The target is Altered inheritance rate of mitochondria protein 29, from Saccharomycetales.

Target sequence: MSNQTAFDFNQEEPLTSSSTPLTSCTITVRVIKSFPYRNVKNIIFHDYDLMTKSPQDLFEDSMKYININGSFRPFRNVKYDTLKVYTHAHGSKTVNLVINFEHDDDPKWLLDINESDKKLSDYFIENETEISLYKLDDYITYKANPEEKW

Starting binder sequence: SKEVHRRILRYYKERYRYAPRGERKRVLREQRRVVERVPGLSERDKEDMADNIAMTIEEVVEEEDRRTGRGPQ

Predicted complex (target, then binder):
Amino acid sequence: MSNQTAFDFNQEEPLTSSSTPLTSCTITVRVIKSFPYRNVKNIIFHDYDLMTKSPQDLFEDSMKYININGSFRPFRNVKYDTLKVYTHAHGSKTVNLVINFEHDDDPKWLLDINESDKKLSDYFIENETEISLYKLDDYITYKANPEEKW
Amino acid sequence: SKEVHRRILRYYKERYRYAPRGERKRVLREQRRVVERVPGLSERDKEDMADNIAMTIEEVVEEEDRRTGRGPQ
């Protein structure tokens, strides 16, 4: 008599409860006011439906949060215009802890804030993904001379 | 300038940590005025430095308060 189900290879270390459905993810938006001083504050969206939300929706939801939440008052004087994937939950960290300098030309990582037809699930985005929200001109300036001032 | 940042942060973190809770915003306003006087910084640098200091203090002290259940030790 053998207990194949108790010893099966897949049962020993399968996913431990693993798959959060794409319709109910936790997504972090990293709002970047200043790159050299690392002035970054996180918005955490719970129960976010990646199958129905677009890049435009994410941008609009982020801007609403910034404008309503009192703790984000210092972050309101920046004209944010860019969303870019920073990392997955267990992705490799970049050398720069403020932003990922790679993937500027990758359509799976760089979101168009005016895109309303594609859904977030069409991008390199899944549960626990972190996405940076920033002003492109500030990013370009910093990338050209990434001086840390803090 | 990193040394100036470090000294201002250290001083105002202590002031914030032990201030009565109703006075904590005043402590952060005072640190902004001190940063405004730092020579050799652009206006953008002054704003960003003061924001960084305030955010760092709030994050550290509020976490300490949560962990210990009250305020100052």

Binding was never measured, and all structures and effects described here are computed predictions.

In the first trial, D48N is predicted to strongly disfavor complex formation relative to the starting design. D48, on the binder's third helix, hydrogen-bonds to target S34, lies against S34 and Y37, and makes a backbone hydrogen bond with N39. Asparagine keeps the shape but drops the charge, and the variant cannot be placed reliably on the target. At this stage the interface seems to tolerate little disturbance here.

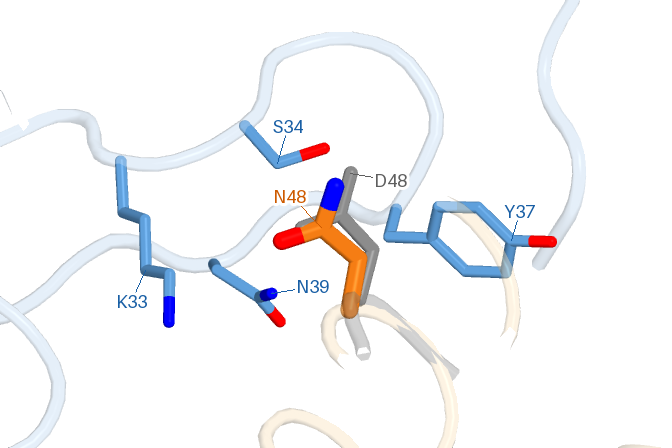
D48N is shown with target K33, S34, Y37 and N39, with the old side chain in gray, the new one in orange and target residues in blue. The close-ups each come from a single predicted structure, whose polar contacts are dashed; some don't hold up in repeat predictions, and the text doesn't count them.

For R44E, the predicted call is worse. R44, on the same helix, donates a hydrogen bond to the backbone of target K33 and forms a salt bridge with D138. Glutamate supplies neither and brings a negative charge near D138, probably turning attraction into repulsion.

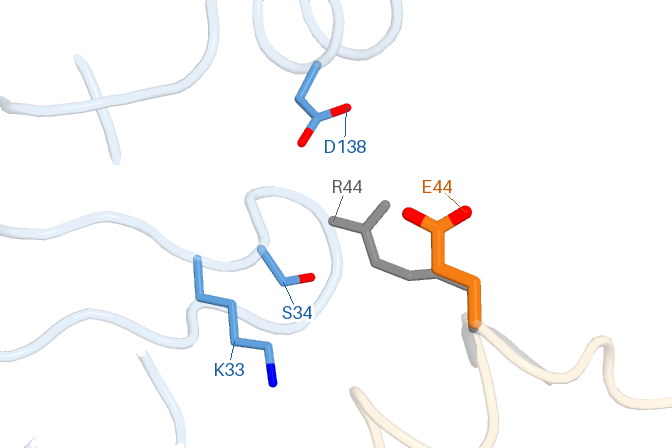
R44E is shown with target K33, S34 and D138.

With D48L applied, binding is expected to be greatly reduced, and no dependable arrangement of the complex emerges. Leucine is close to aspartate in size, but its hydrocarbon side chain cannot hydrogen-bond to target S34, which suggests that filling the space is not enough.

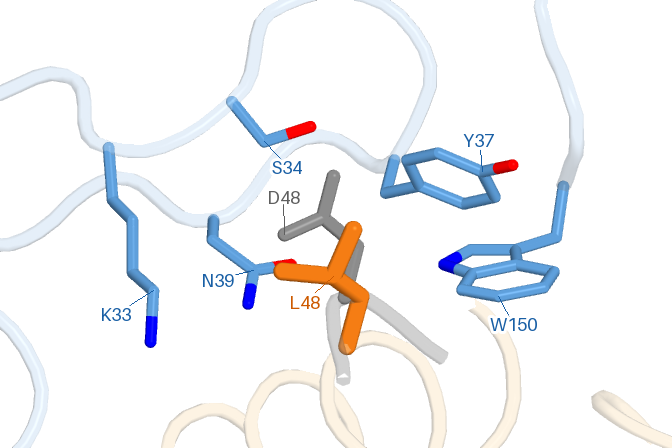
D48L is shown with target K33, S34, Y37, N39 and W150.

There is reason to expect that D45V makes binding much weaker. D45, also on the third helix, rests against target Y37 and pairs with the charge of K149. The valine variant has no trustworthy bound position, so the explanation is an inference: the salt bridge is forfeited, and a beta-branched residue suits a helix poorly.

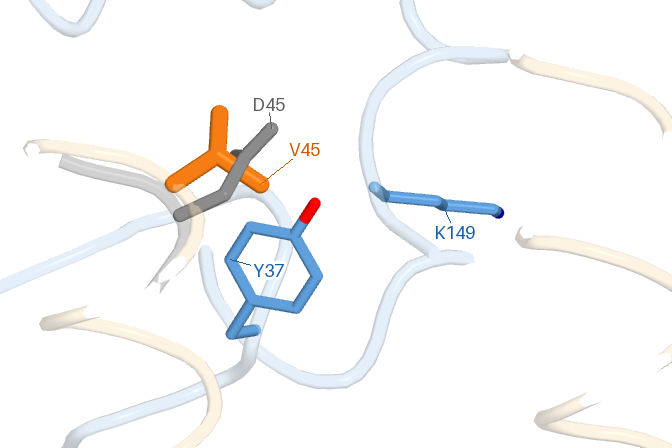
D45V is shown with target Y37 and K149.

The M55A variant has a predicted affinity far below that of the working design. M55, farther along the third helix, lies against the aromatic ring of target F75, whereas alanine makes no lasting contact. The long, flexible methionine apparently supplies valuable hydrophobic packing.

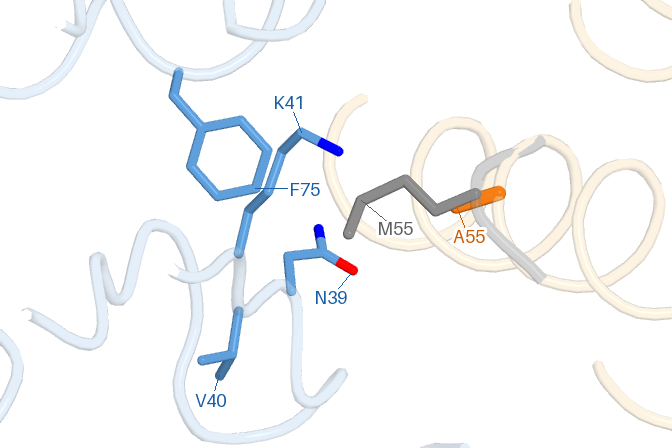
M55A is shown with target N39, V40, K41 and F75.

Relative to the working design, H5R seems to favor complex formation in the prediction. H5, on the binder's first helix, has no persistent partner, but arginine reaches target W150. A flat, charged guanidinium group is well suited to an indole ring, and this added contact plausibly explains the gain. H5R joins the working design.

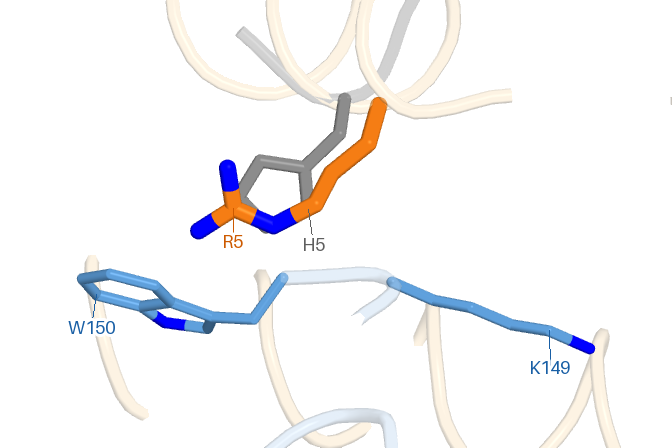
H5R is shown with target K149 and W150.

The computed verdict on D48Q is much worse. Glutamine replaces the short acid facing target S34 and Y37 with a longer, neutral amide, and the binder's placement becomes uncertain. Altering charge and reach together may be more than the site accommodates.

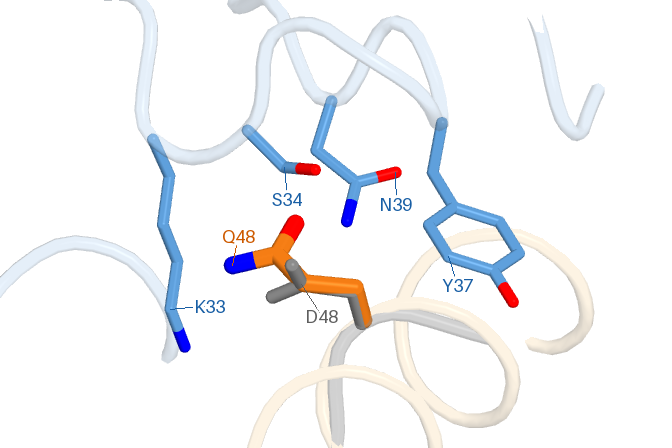
D48Q is shown with target K33, S34, Y37 and N39, with the variant laid onto the earlier design's pose.

With L41A+D48Q+D51S applied, predicted binding falls sharply. Binder L41, in a loop, only grazes target Y37, while D51, on the third helix, forms a salt bridge with target K33. No reliable complex remains to inspect. D48Q alone already does comparable damage, so the trial says little about the other two changes.

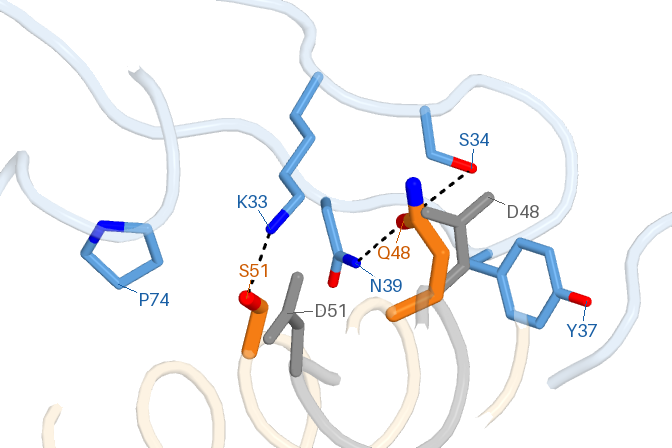
D48Q and D51S are shown with target K33, S34, Y37, N39 and P74.

K2R is expected to make binding stronger. Both lysine and arginine at this first-helix position lie against target K149, so the contacts do not explain the gain. Arginine keeps the positive charge and offers more hydrogen-bond donors, which may help beside the end of the target chain. K2R is carried forward.

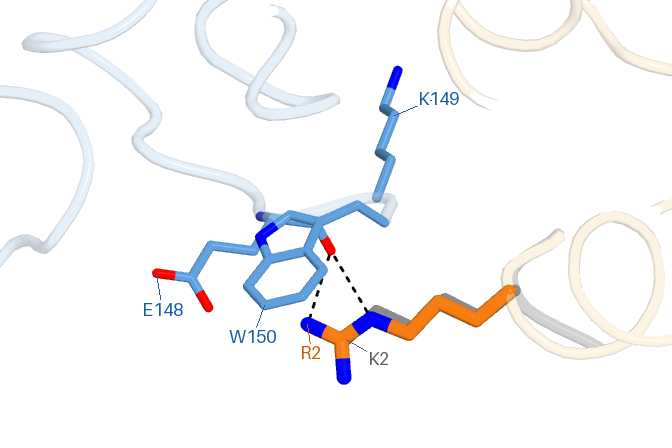
K2R is shown with target E148, K149 and W150.

The Q31A+E47D+D51V variant shows increased predicted affinity. Position 31, on the binder's second helix, makes no sustained target contact before or after. On the third helix, the shorter D47 preserves the salt bridge to target K33 and the hydrogen bond to N77 that E47 made. V51 exchanges a salt bridge with K33 for packing against target K33, N39 and P74.

Meanwhile, binder D48 picks up a salt bridge with K33, and binder N52 gains a backbone hydrogen bond with N39. The lysine thus still has two acidic partners, along with a new nonpolar neighbor. That is a plausible source of the benefit, though no single change can be credited. All three enter the working design.

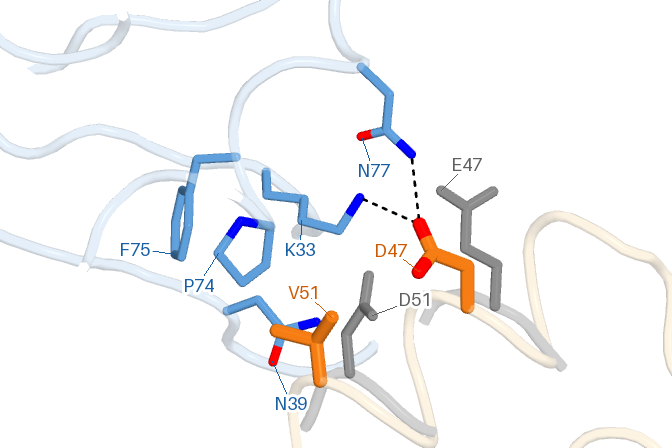
D51V and E47D are shown with target K33, N39, P74, F75 and N77.

In this new background, D48N is predicted to leave complex formation about unaffected. N48 retains the packing against target S34 and Y37 and the backbone bond with N39, but loses the K33 salt bridge and the S34 hydrogen bond. Binder D45 gains a hydrogen bond to Y37, while binder R44 loses its bond to the K33 backbone. The contrast with the first trial suggests that the improved interface can absorb a loss that the starting one could not. The working design keeps D48.

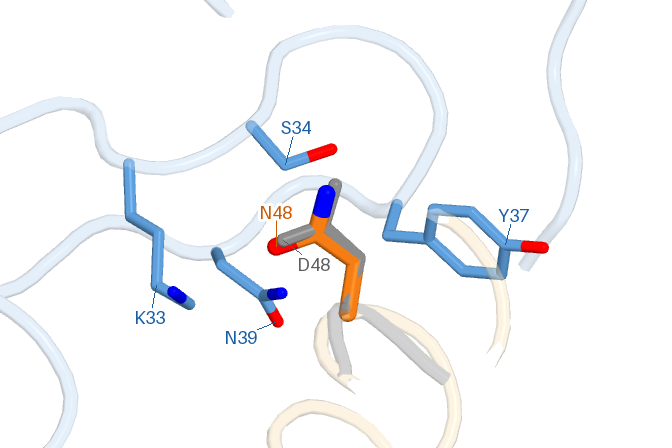
D48N is shown with target K33, S34, Y37 and N39.

For D48L in the same background, the predicted call is far worse. Leucine touches target K33, S34 and Y37 and keeps the backbone bond with N39, but the binder shifts. Its R44 loses the bond to the K33 backbone, its V51 parts from K33, and its N52 no longer rests against Y37. Asparagine also lacks the charge yet is tolerated, so the likelier problem is a bulkier, nonpolar group in a polar site.

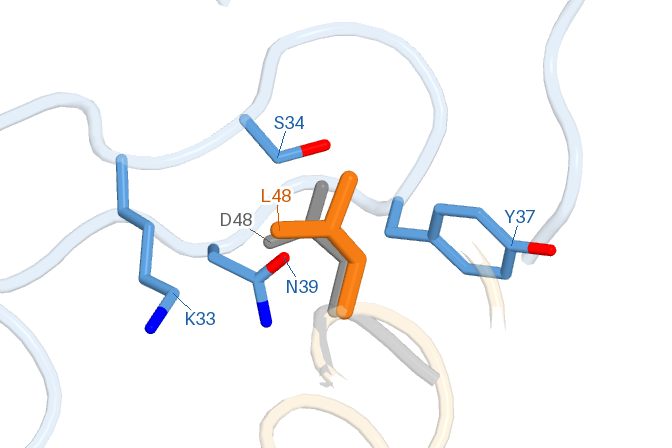
D48L is shown with target K33, S34, Y37 and N39.

With D48E applied, binding is presumably maintained, according to the prediction. Glutamate keeps the hydrogen bond to target S34, the packing against S34 and Y37 and the backbone bond with N39, though not the K33 salt bridge. Binder D45 gains a hydrogen bond to Y37, while binder R44 loses its K33 bond and binder N52 loses its Y37 packing and N39 bond. A longer acid appears acceptable without offering an advantage, and D48 stays.

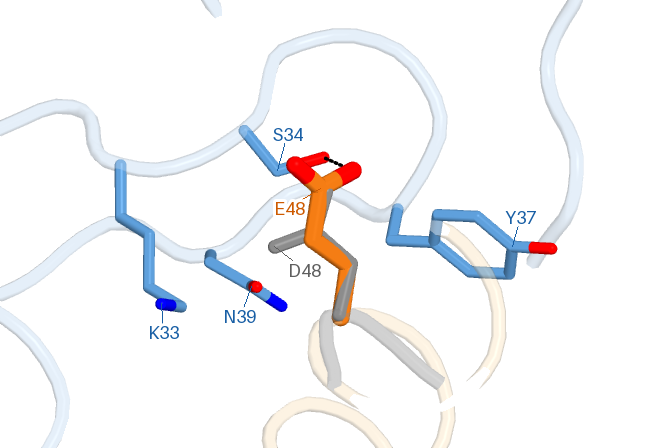
D48E is shown with target K33, S34, Y37 and N39.

There is reason to expect that D45L weakens binding. The salt bridge to target K149 disappears, and leucine merely brushes target Y37 in return. Leucine is comfortable in helices, so the lost charge pair is the simplest explanation that covers both it and valine.

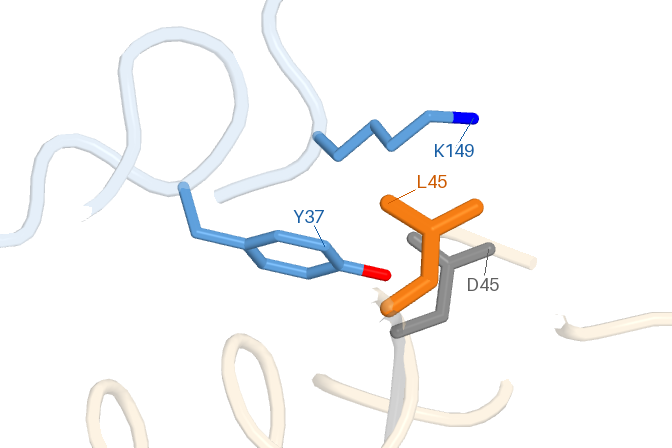
D45L is shown with target Y37 and K149.

The R5L+D45V+M55T variant has greatly decreased predicted affinity. It replaces the side chains that meet target W150, K149 and F75, respectively, and yields no credible bound arrangement. D45V was very costly on its own earlier, but the share of each change here is unknown.

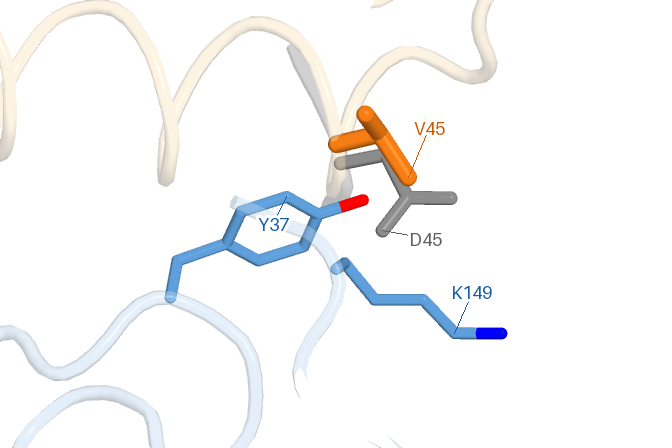
D45V is shown with target Y37 and K149.

In the prediction, R5E+V51A+T56V seems to strongly disfavor complex formation. It reverses the charge beside target W150, trims the side chain that meets target K33, N39 and P74, and alters a third-helix threonine with no regular target contact. The binder's position is again unresolved. Disturbing two contact sites could account for the result, but the changes cannot be separated.

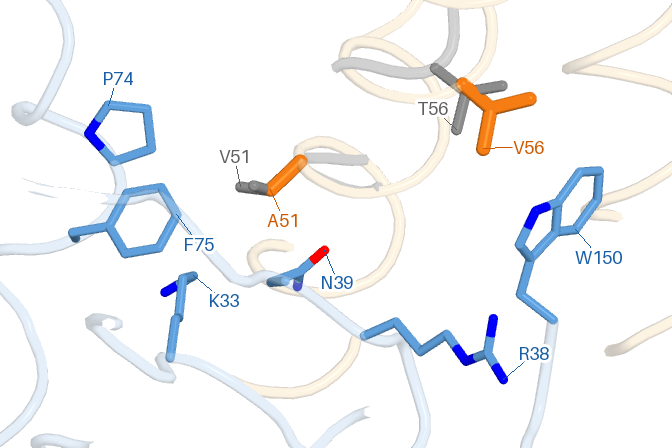
V51A and T56V are shown with target K33, R38, N39, P74, F75 and W150.

The computed call on M55V is worse. Valine is hydrophobic but, like alanine, keeps no stable contact with target F75. The position appears to need reach as well as nonpolar character, and M55 stays.

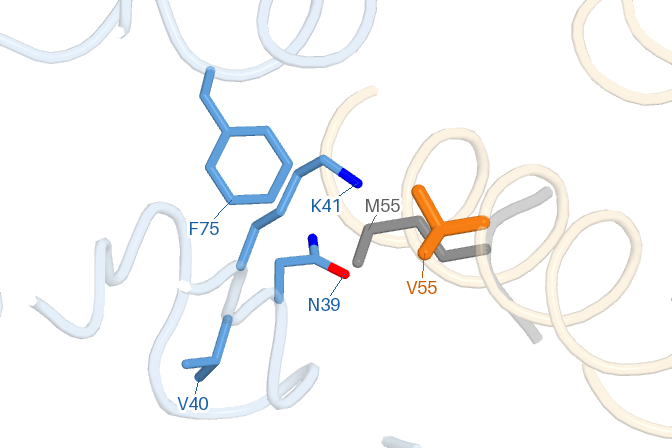
M55V is shown with target N39, V40, K41 and F75.

The best design overall carries K2R+H5R+Q31A+E47D+D51V. It is predicted to bind far better than the starting design, with a confidently modelled interface.

Final binder sequence: SREVRRRILRYYKERYRYAPRGERKRVLREARRVVERVPGLSERDKDDMAVNIAMTIEEVVEEEDRRTGRGPQ

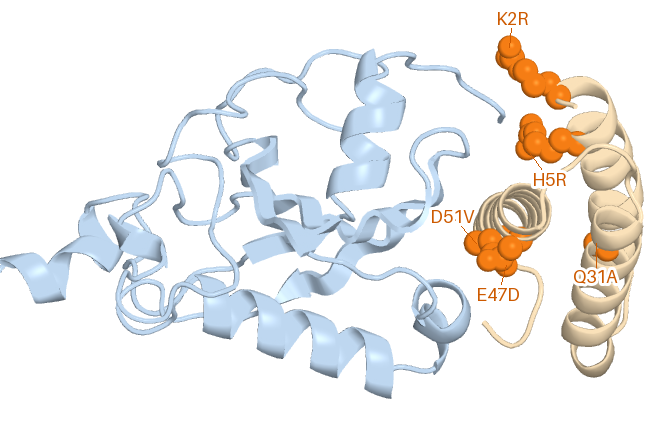
The whole final complex is shown with the target in pale blue, the binder in pale orange and the side chains that differ from the start as orange spheres.

For this target, the predictions favor a binder whose third helix carries most of the interface and matches the charges it faces. That means arginine at 44 for target D138 and the K33 backbone, an acid at 45 for K149, and aspartates at 47 and 48 around K33, where they also hydrogen-bond to N77 and S34, respectively. Position 48 accepts asparagine or glutamate in the improved design, although asparagine and glutamine both fare badly in earlier backgrounds.

Packing completes the modelled interface. Binder M49 and N52 meet target Y37, though neither was varied. Valine at 51, favored as part of a combined change, lies against target K33, N39 and P74, and a long hydrophobic side chain at 55 reaches F75. On the first helix, arginines are favored at 2, which in the final complex touches target K149 and hydrogen-bonds to the W150 backbone, and at 5, which rests against W150. The predictions argue against an acid at 44, nonpolar replacements at 45 or 48, and short side chains at 55.